How does a small helical protein grip a sheet where greasy side chains lie among charged ones? It has to cover the nonpolar surface without stranding polar groups away from water. Here that problem is posed by the C-terminal cupin domain of a type II phosphomannose isomerase from the DPANN group.

Target sequence: MKKKVVNKPWGFEEQFTLNEISSVKILYVKPGRKLSLQKHKNRSEFWKVLESVKVWIGNKKIEAIKGDEFMIKKGQLHRLEGLKKTGSVLEISFGKFDENDIERIEDDYGRVK

Starting minibinder, 75 residues: QSERYNKEYKAKLAAMNDAELDREAEAIARAPFEFVKNPEDFAGEFGMTEAEYRAFVKRQVLGALRVLREEGRQQ

Structure prediction before any mutation:
């Protein structure tokens, strides 16, 4: 298996699989940086925390630690935010990726429609 | 560059033999389905049985863990 590293404004991803059926990635969030607050109708995600990170799911905000697990259901608002050090999660995504399915509510990087 | 992160987890994986790594992959791949009321609905979206879909997800996770284990063995 080959991985691909993709840089993002908030950190980077290690993409181990990219598939219409499922994908496995590790997301790395730099200190103080936030992913967009977003939801998608046709994709759900599972996060296993590898390094401490702040997790936003629905109306909950949790400073998560190694080993914590979260399921993001279709249509559910979610975001990762870096704490004092680079945080990371292993992500399994389920369902077809479609950029048009992503609704960004808040984005520090100007990607909101 | 990404090899510098998750050192503790990579060290844990680096100490695992193949059977232990398989069990770790199984545990990670199974966890999402504990949150789903109707796991057959996931599989049905892709024309798969539940067993086929779970096996597919586990294979993807195991592949990722093999990469991370090798990185841990090299650090």
């Amino acid at each position: 298996m080959k991985k691909k590293v993709v840089n993002k404004p908030w950190g980077f991803e290690e993409q181990f699989t990219l598939n219409e059926i499922s994908s496995v990635k590790i997301l790395y969030v730099k200190p103080g940086r936030k992913l967009s607050l977003q939801k998608h109708k046709n994709r759900s995600e599972f996060w296993k925390v590898l390094e401490s990170v702040k997790v936003w799911i629905g109306n909950k905000k949790i400073e998560a630690i190694k080993g914590d697990e979260f399921m993001i259901k279709k249509g559910q608002l979610h975001r990762l935010e870096g704490l004092k050090k680079t945080g990371s999660v292993l992500e399994i995504s389920f369902g077809k990726f479609d950029e048009n399915d992503i609704e960004r509510i808040e984005d520090d990087y100007g990607r909101v429609k | 560059q990404s090899e510098r992160y998750n050192k503790e987890y990579k060290a844990k994986l680096a100490a695992m033999n193949d059977a232990e790594l398989d069990r770790e992959a199984e545990a990670i791949a199974r966890a999402p389905f504990e949150f789903v009321k109707n796991p057959e609905d996931f599989a049905g979206e892709f024309g798969m049985t539940e067993a086929e879909y779970r096996a597919f997800v586990k294979r993807q996770v195991l592949g990722a863990l093999r990469v991370l284990r090798e990185e841990g063995r090299q650090q």

All structures and binding outcomes here are computed, not measured. Each mutant is built on the current lead, initially the starting design, and its replacements are kept only if it does better. Target residues are marked as such; all others belong to the binder.

## Position 46

If the binder carried F46→L, would its predicted binding get stronger?

Result: No, it is predicted to weaken. In helix 3, F46 rests against target I21 and G95, whereas leucine reaches only the isoleucine. A flat ring probably covers the exposed backbone at glycine better.

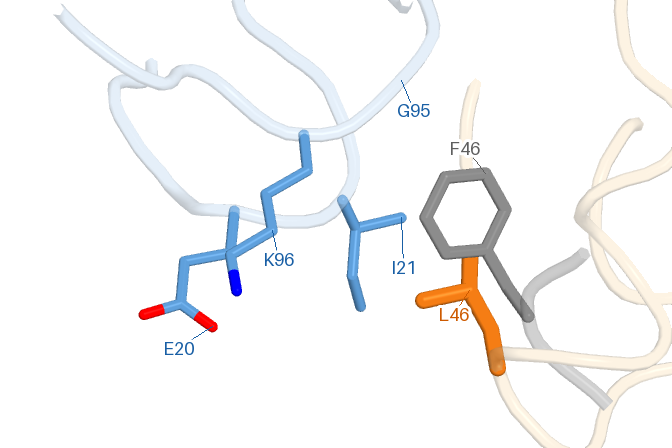
F46→L near target I21 and G95, with the old side chain gray, the new one orange and target residues blue. Throughout, dashed lines are the polar contacts of just the one model drawn; the text follows the consensus of the predictions, so the two can differ.

## Position 68

Does L68→V favour or disfavour binding?

Result: It disfavours predicted binding. L68, in helix 4, spans target F16 and I26. Valine keeps only the phenylalanine contact and seems too short to bridge this nonpolar patch.

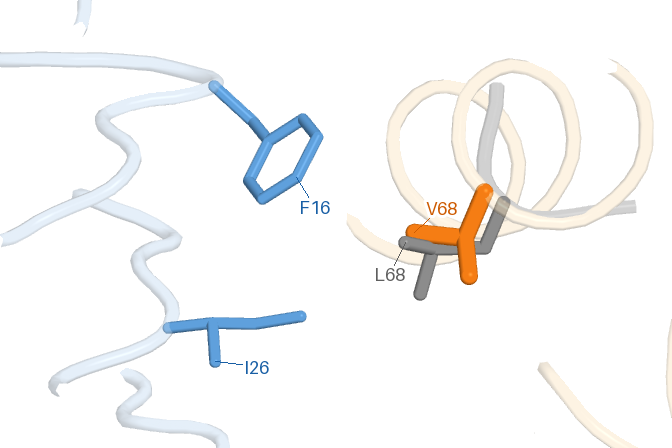
L68→V beside target F16 and I26.

## Positions 35 and 61

Would a F35→L/V61→Q mutant beat the current lead?

Result: Probably not; it is predicted to fall far short. Beforehand, F35 in helix 2 meets target F46 and M71, and V61 in helix 4 meets target I92. The mutant cannot be placed reliably, so its contacts are unknown. Burying a polar glutamine may be costly, but neither replacement is isolated.

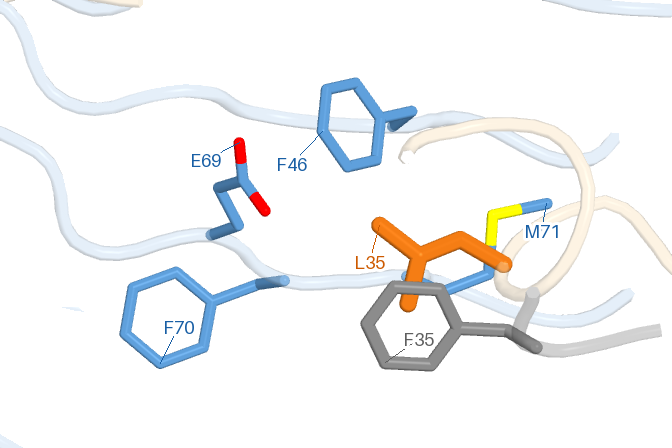
F35→L, overlaid on the earlier design's pose, near target F46 and M71.

## Positions 35 and 64

With F35→L/A64→V, would binding get stronger?

Result: Yes, modelled binding strengthens, and both replacements enter the current lead. L35 still touches target F46 and M71. In helix 4, V64 keeps alanine's contact with target F16 and adds target V24, plausibly filling a nonpolar gap. The credit cannot be divided, though leucine's acceptability here casts suspicion on V61→Q in the previous mutant.

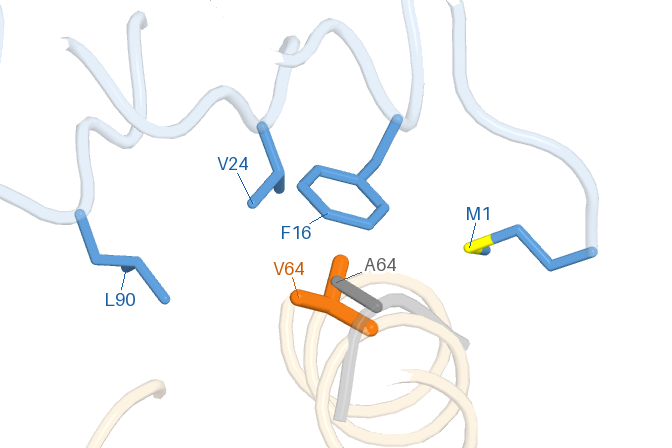
A64→V beside target F16 and V24.

## Position 5

Does Y5→W help or hinder binding?

Result: It hinders predicted binding. Either ring in this loop touches target F12, Y28 and T86. With tryptophan, however, S2 leaves target F12 and N6 loses a backbone hydrogen bond to target E51, suggesting that the extra bulk displaces its neighbours.

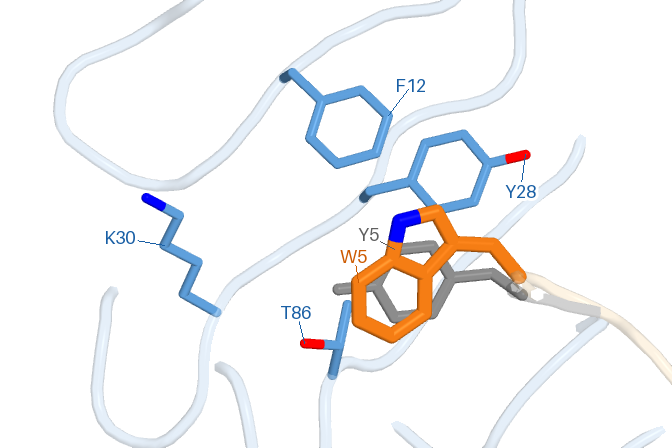
Y5→W among target F12, Y28 and T86.

## Position 63

If built, would G63→V outperform the current lead?

Result: Probably not; they are predicted to be about even. This helix 4 glycine only grazes target M1. Valine makes fuller contact, but Q60 loses its packing and hydrogen bond at target S22, perhaps cancelling the gain.

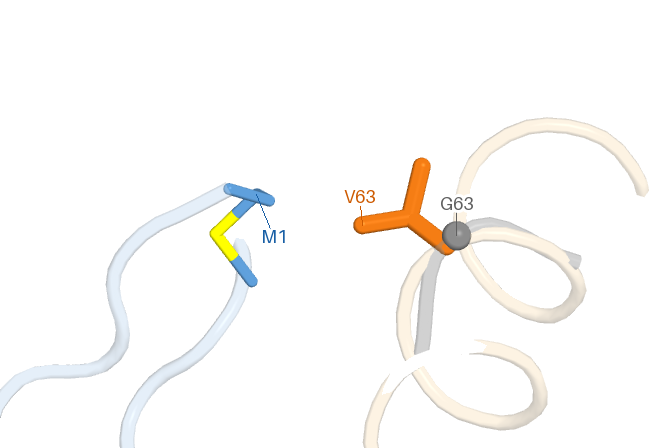
G63→V beside target M1.

## Position 61

Would V61→A tighten binding?

Result: No, computed binding weakens greatly. In the current lead V61 merely brushes target I92, and alanine has no lasting contact. Yet Y53 and Q60 lose their hydrogen bonds to the backbone of target I21 and S22, respectively. Valine may therefore help seat helix 4 despite touching little itself.

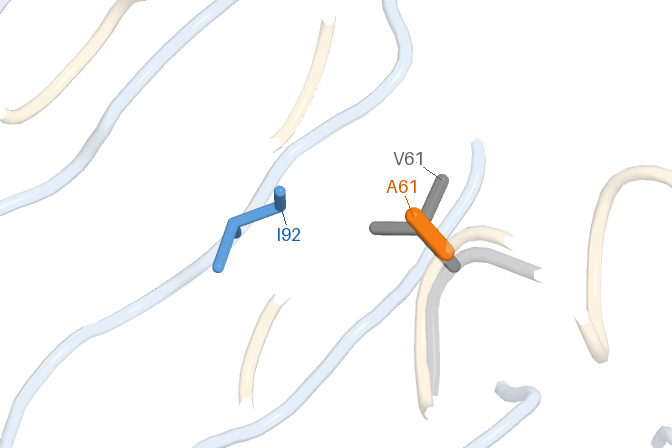
V61→A near target I92.

## Position 63 again

Is G63→K favourable or unfavourable for binding?

Result: It is predicted to be unfavourable. Lysine lies against target M1, which glycine scarcely reaches, while Q60 loses its packing with target S22. Valine does likewise without penalty, so lysine's charge or flexibility may be the cost.

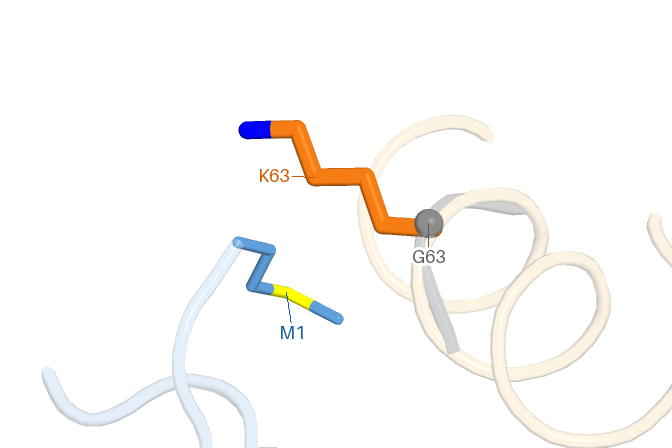
G63→K beside target M1.

## Positions 2 and 57

Would S2→L/V57→A bind better than the current lead?

Result: Probably not; it is expected to trail badly. Leucine preserves the contacts of loop residue S2 with target F12 and E14, but cannot make its hydrogen bonds to target K3 and E14. In helix 4, alanine gives up V57's contact with target I92. Either loss could matter.

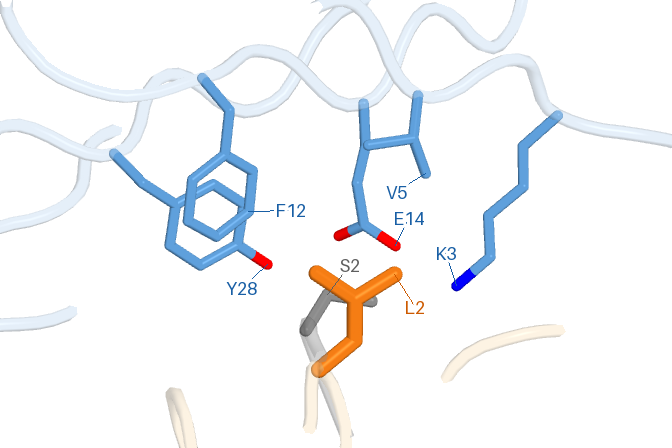
S2→L near target K3, F12 and E14.

## Positions 8 and 42

If the binder carried E8→Y/F42→N, would it hold more tightly?

Result: No, its predicted hold is much weaker. In helix 1, tyrosine turns E8's salt bridge with target K66 into simple packing. In helix 3, asparagine trades F42's contacts with target M71 and F94 for a hydrogen bond to target K74. The new interactions apparently do not repay the combined losses.

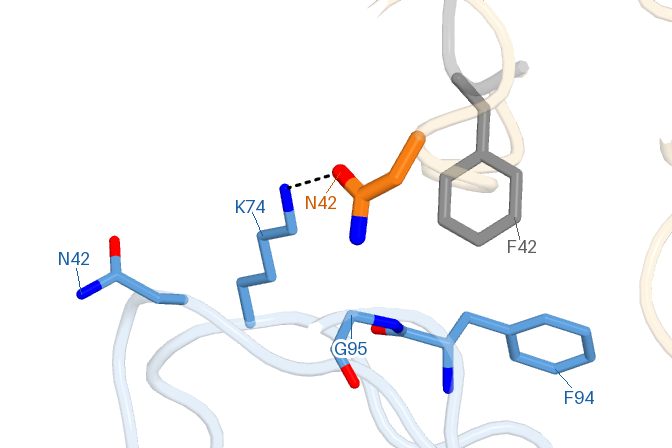
F42→N near target K74 and F94, with the old binder overlaid on the new pose.

## Positions 42 and 45

Does F42→A/E45→V favour or disfavour binding?

Result: It strongly disfavours modelled binding. Neither new side chain keeps a steady contact, so helix 3 loses both F42's nonpolar packing and E45's salt bridge to target K74. E40 pairs with that lysine instead, suggesting a shifted pose.

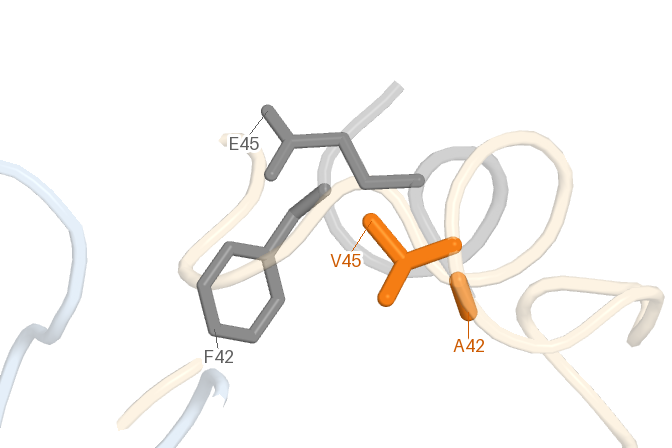
F42→A/E45→V, with the old binder overlaid on the new pose and no target residue close enough to draw.

## Position 61 again

Would a V61→W mutant overtake the current lead?

Result: Probably not; it is predicted to fall far behind. Where valine skims target I92, tryptophan presses against target V24, L90 and I92. But N6, Y53 and Q60 lose hydrogen bonds involving backbone, as if the ring wedges the partners apart. With alanine also faring badly, this position seems to need an intermediate size.

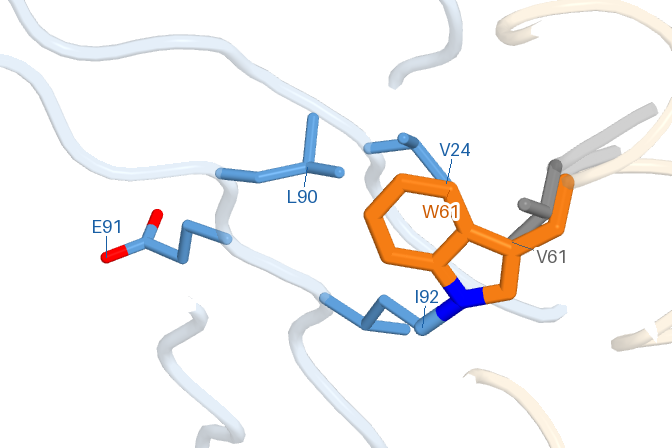
V61→W against target V24, L90 and I92.

## Positions 8 and 46

Would E8→L/F46→Y strengthen binding?

Result: No, predicted binding drops sharply. Leucine forfeits E8's salt bridge and hardly reaches target K66. Tyrosine keeps the contact with target G95 and hydrogen bonds to the backbone of target F94, but loses phenylalanine's packing with target I21 and F94. Either replacement could be responsible.

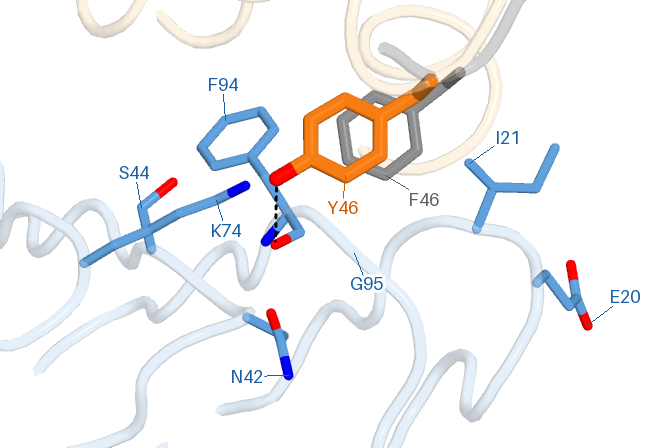
F46→Y near target I21, F94 and G95.

## Position 53

Does Y53→L work for or against binding?

Result: It favours predicted binding, joining F35→L and A64→V in the current lead. In helix 4, Y53 touches target I21, S22 and F94 and hydrogen bonds to the backbone of target I21. Leucine retains only target F94, which V57 now also reaches. A smaller side chain may let the helix settle against that ring, though the contacts alone do not explain the gain.

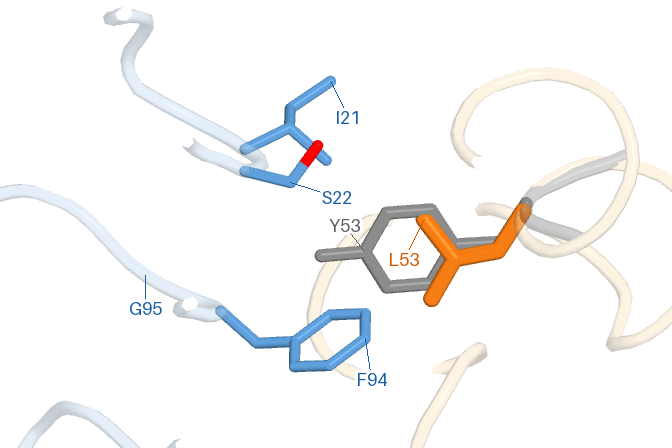
Y53→L near target I21, S22 and F94.

## Positions 2 and 42

If built, would S2→V/F42→V beat the current lead?

Result: Probably not; their computed binding is about equal. V2 still touches target F12 and E14 but lacks serine's hydrogen bonds, and V42 loses the contacts with target M71 and F94. F33 now reaches target F94 and may compensate. In this background, neither original side chain appears indispensable.

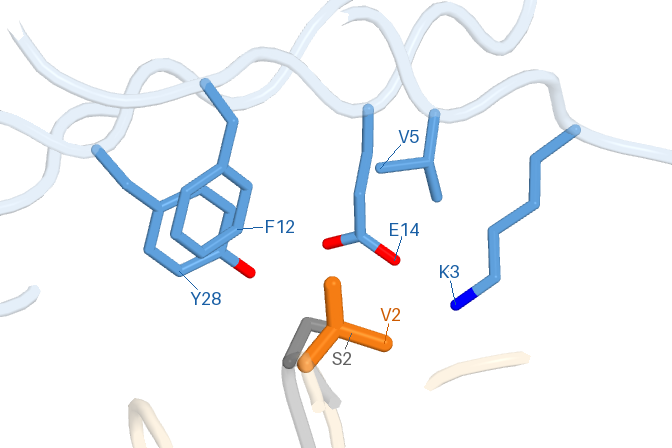
S2→V near target K3, F12 and E14.

## Positions 32 and 48

With P32→D/M48→F, would binding get stronger?

Result: No, it is predicted to weaken greatly. In helix 2, P32 sits against target F46 and F94. Aspartate stays there and also meets target I92, putting a charge in oily surroundings, probably at the cost of shedding water. In a loop, F48 firms up methionine's faint contact with target I21, but its separate effect is unknown.

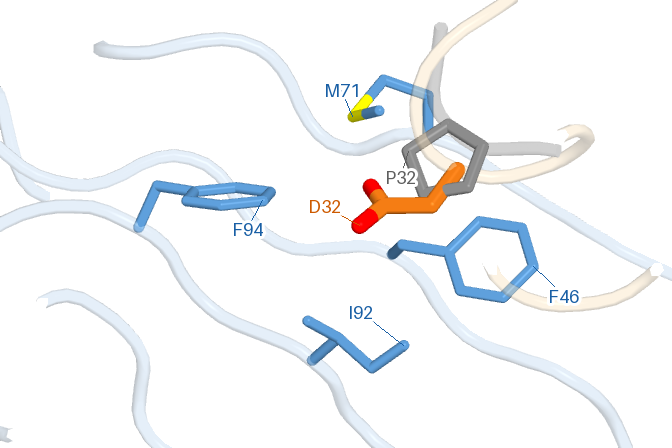
P32→D among target F46, I92 and F94.

## Positions 31 and 71

Does A31→E/E71→R favour or disfavour binding?

Result: It heavily disfavours predicted binding. In helix 2, E31 keeps alanine's contact with target F46 and pairs with target K48, but approaches the negative target E69. In helix 4, R71 swaps glutamate's salt bridge with target K3 for one with target E14, leaving it near that positive lysine, and S2 loses its hydrogen bonds to both. Each new attraction comes with a repulsion, which may contribute to the loss.

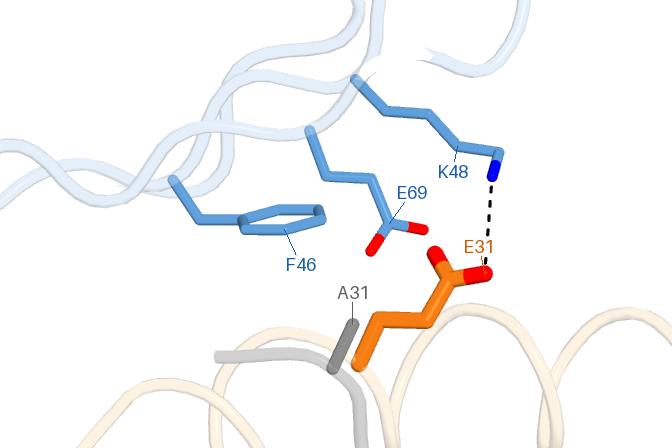
A31→E beside target F46, K48 and E69.

## What this target wants

The best design carries F35→L/Y53→L/A64→V. It is predicted to bind far better than the starting design, with a confidently modelled interface.

Final sequence: QSERYNKEYKAKLAAMNDAELDREAEAIARAPFELVKNPEDFAGEFGMTEAELRAFVKRQVLGVLRVLREEGRQQ

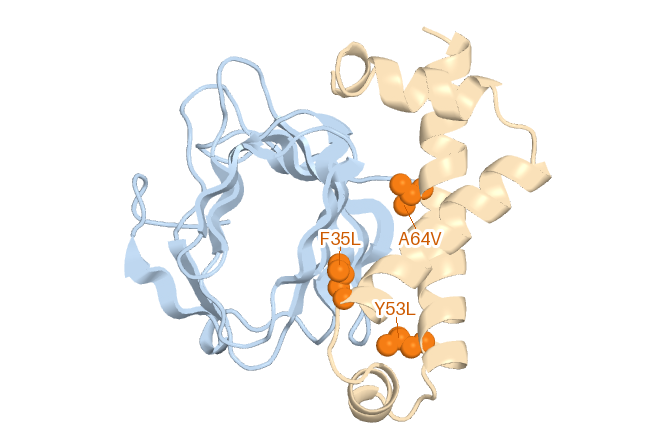
The final complex, with the target pale blue, the binder pale orange and the side chains changed from the start as orange spheres.

The predictions favour a closely fitted nonpolar centre. On helix 2, A31, P32 and L35 cover target F46. On helix 4, L53 and V57 meet target F94, V64 spans target F16 and V24, and L68 has the length to reach target I26. Phenylalanine is preferred over leucine at binder position 46, and valine over both alanine and tryptophan at 61.

Around that centre, the favoured design keeps Y5 against target F12 and Y28, hydrogen bonds from N6 and Q60, and salt bridges from E8, E45 and E71 to target K66, K74 and K3, respectively, although no mutant isolates those bridges. Binder positions 2 and 42 accept valine together, as does 63 alone.

The predictions argue against tryptophan at binder positions 5 and 61, lysine at 63, and shorter side chains at 61 and 68. Less certainly, they discourage charges in the nonpolar centre or new ones beside like charges. Above all, they favour side chains that fit without unseating their neighbours.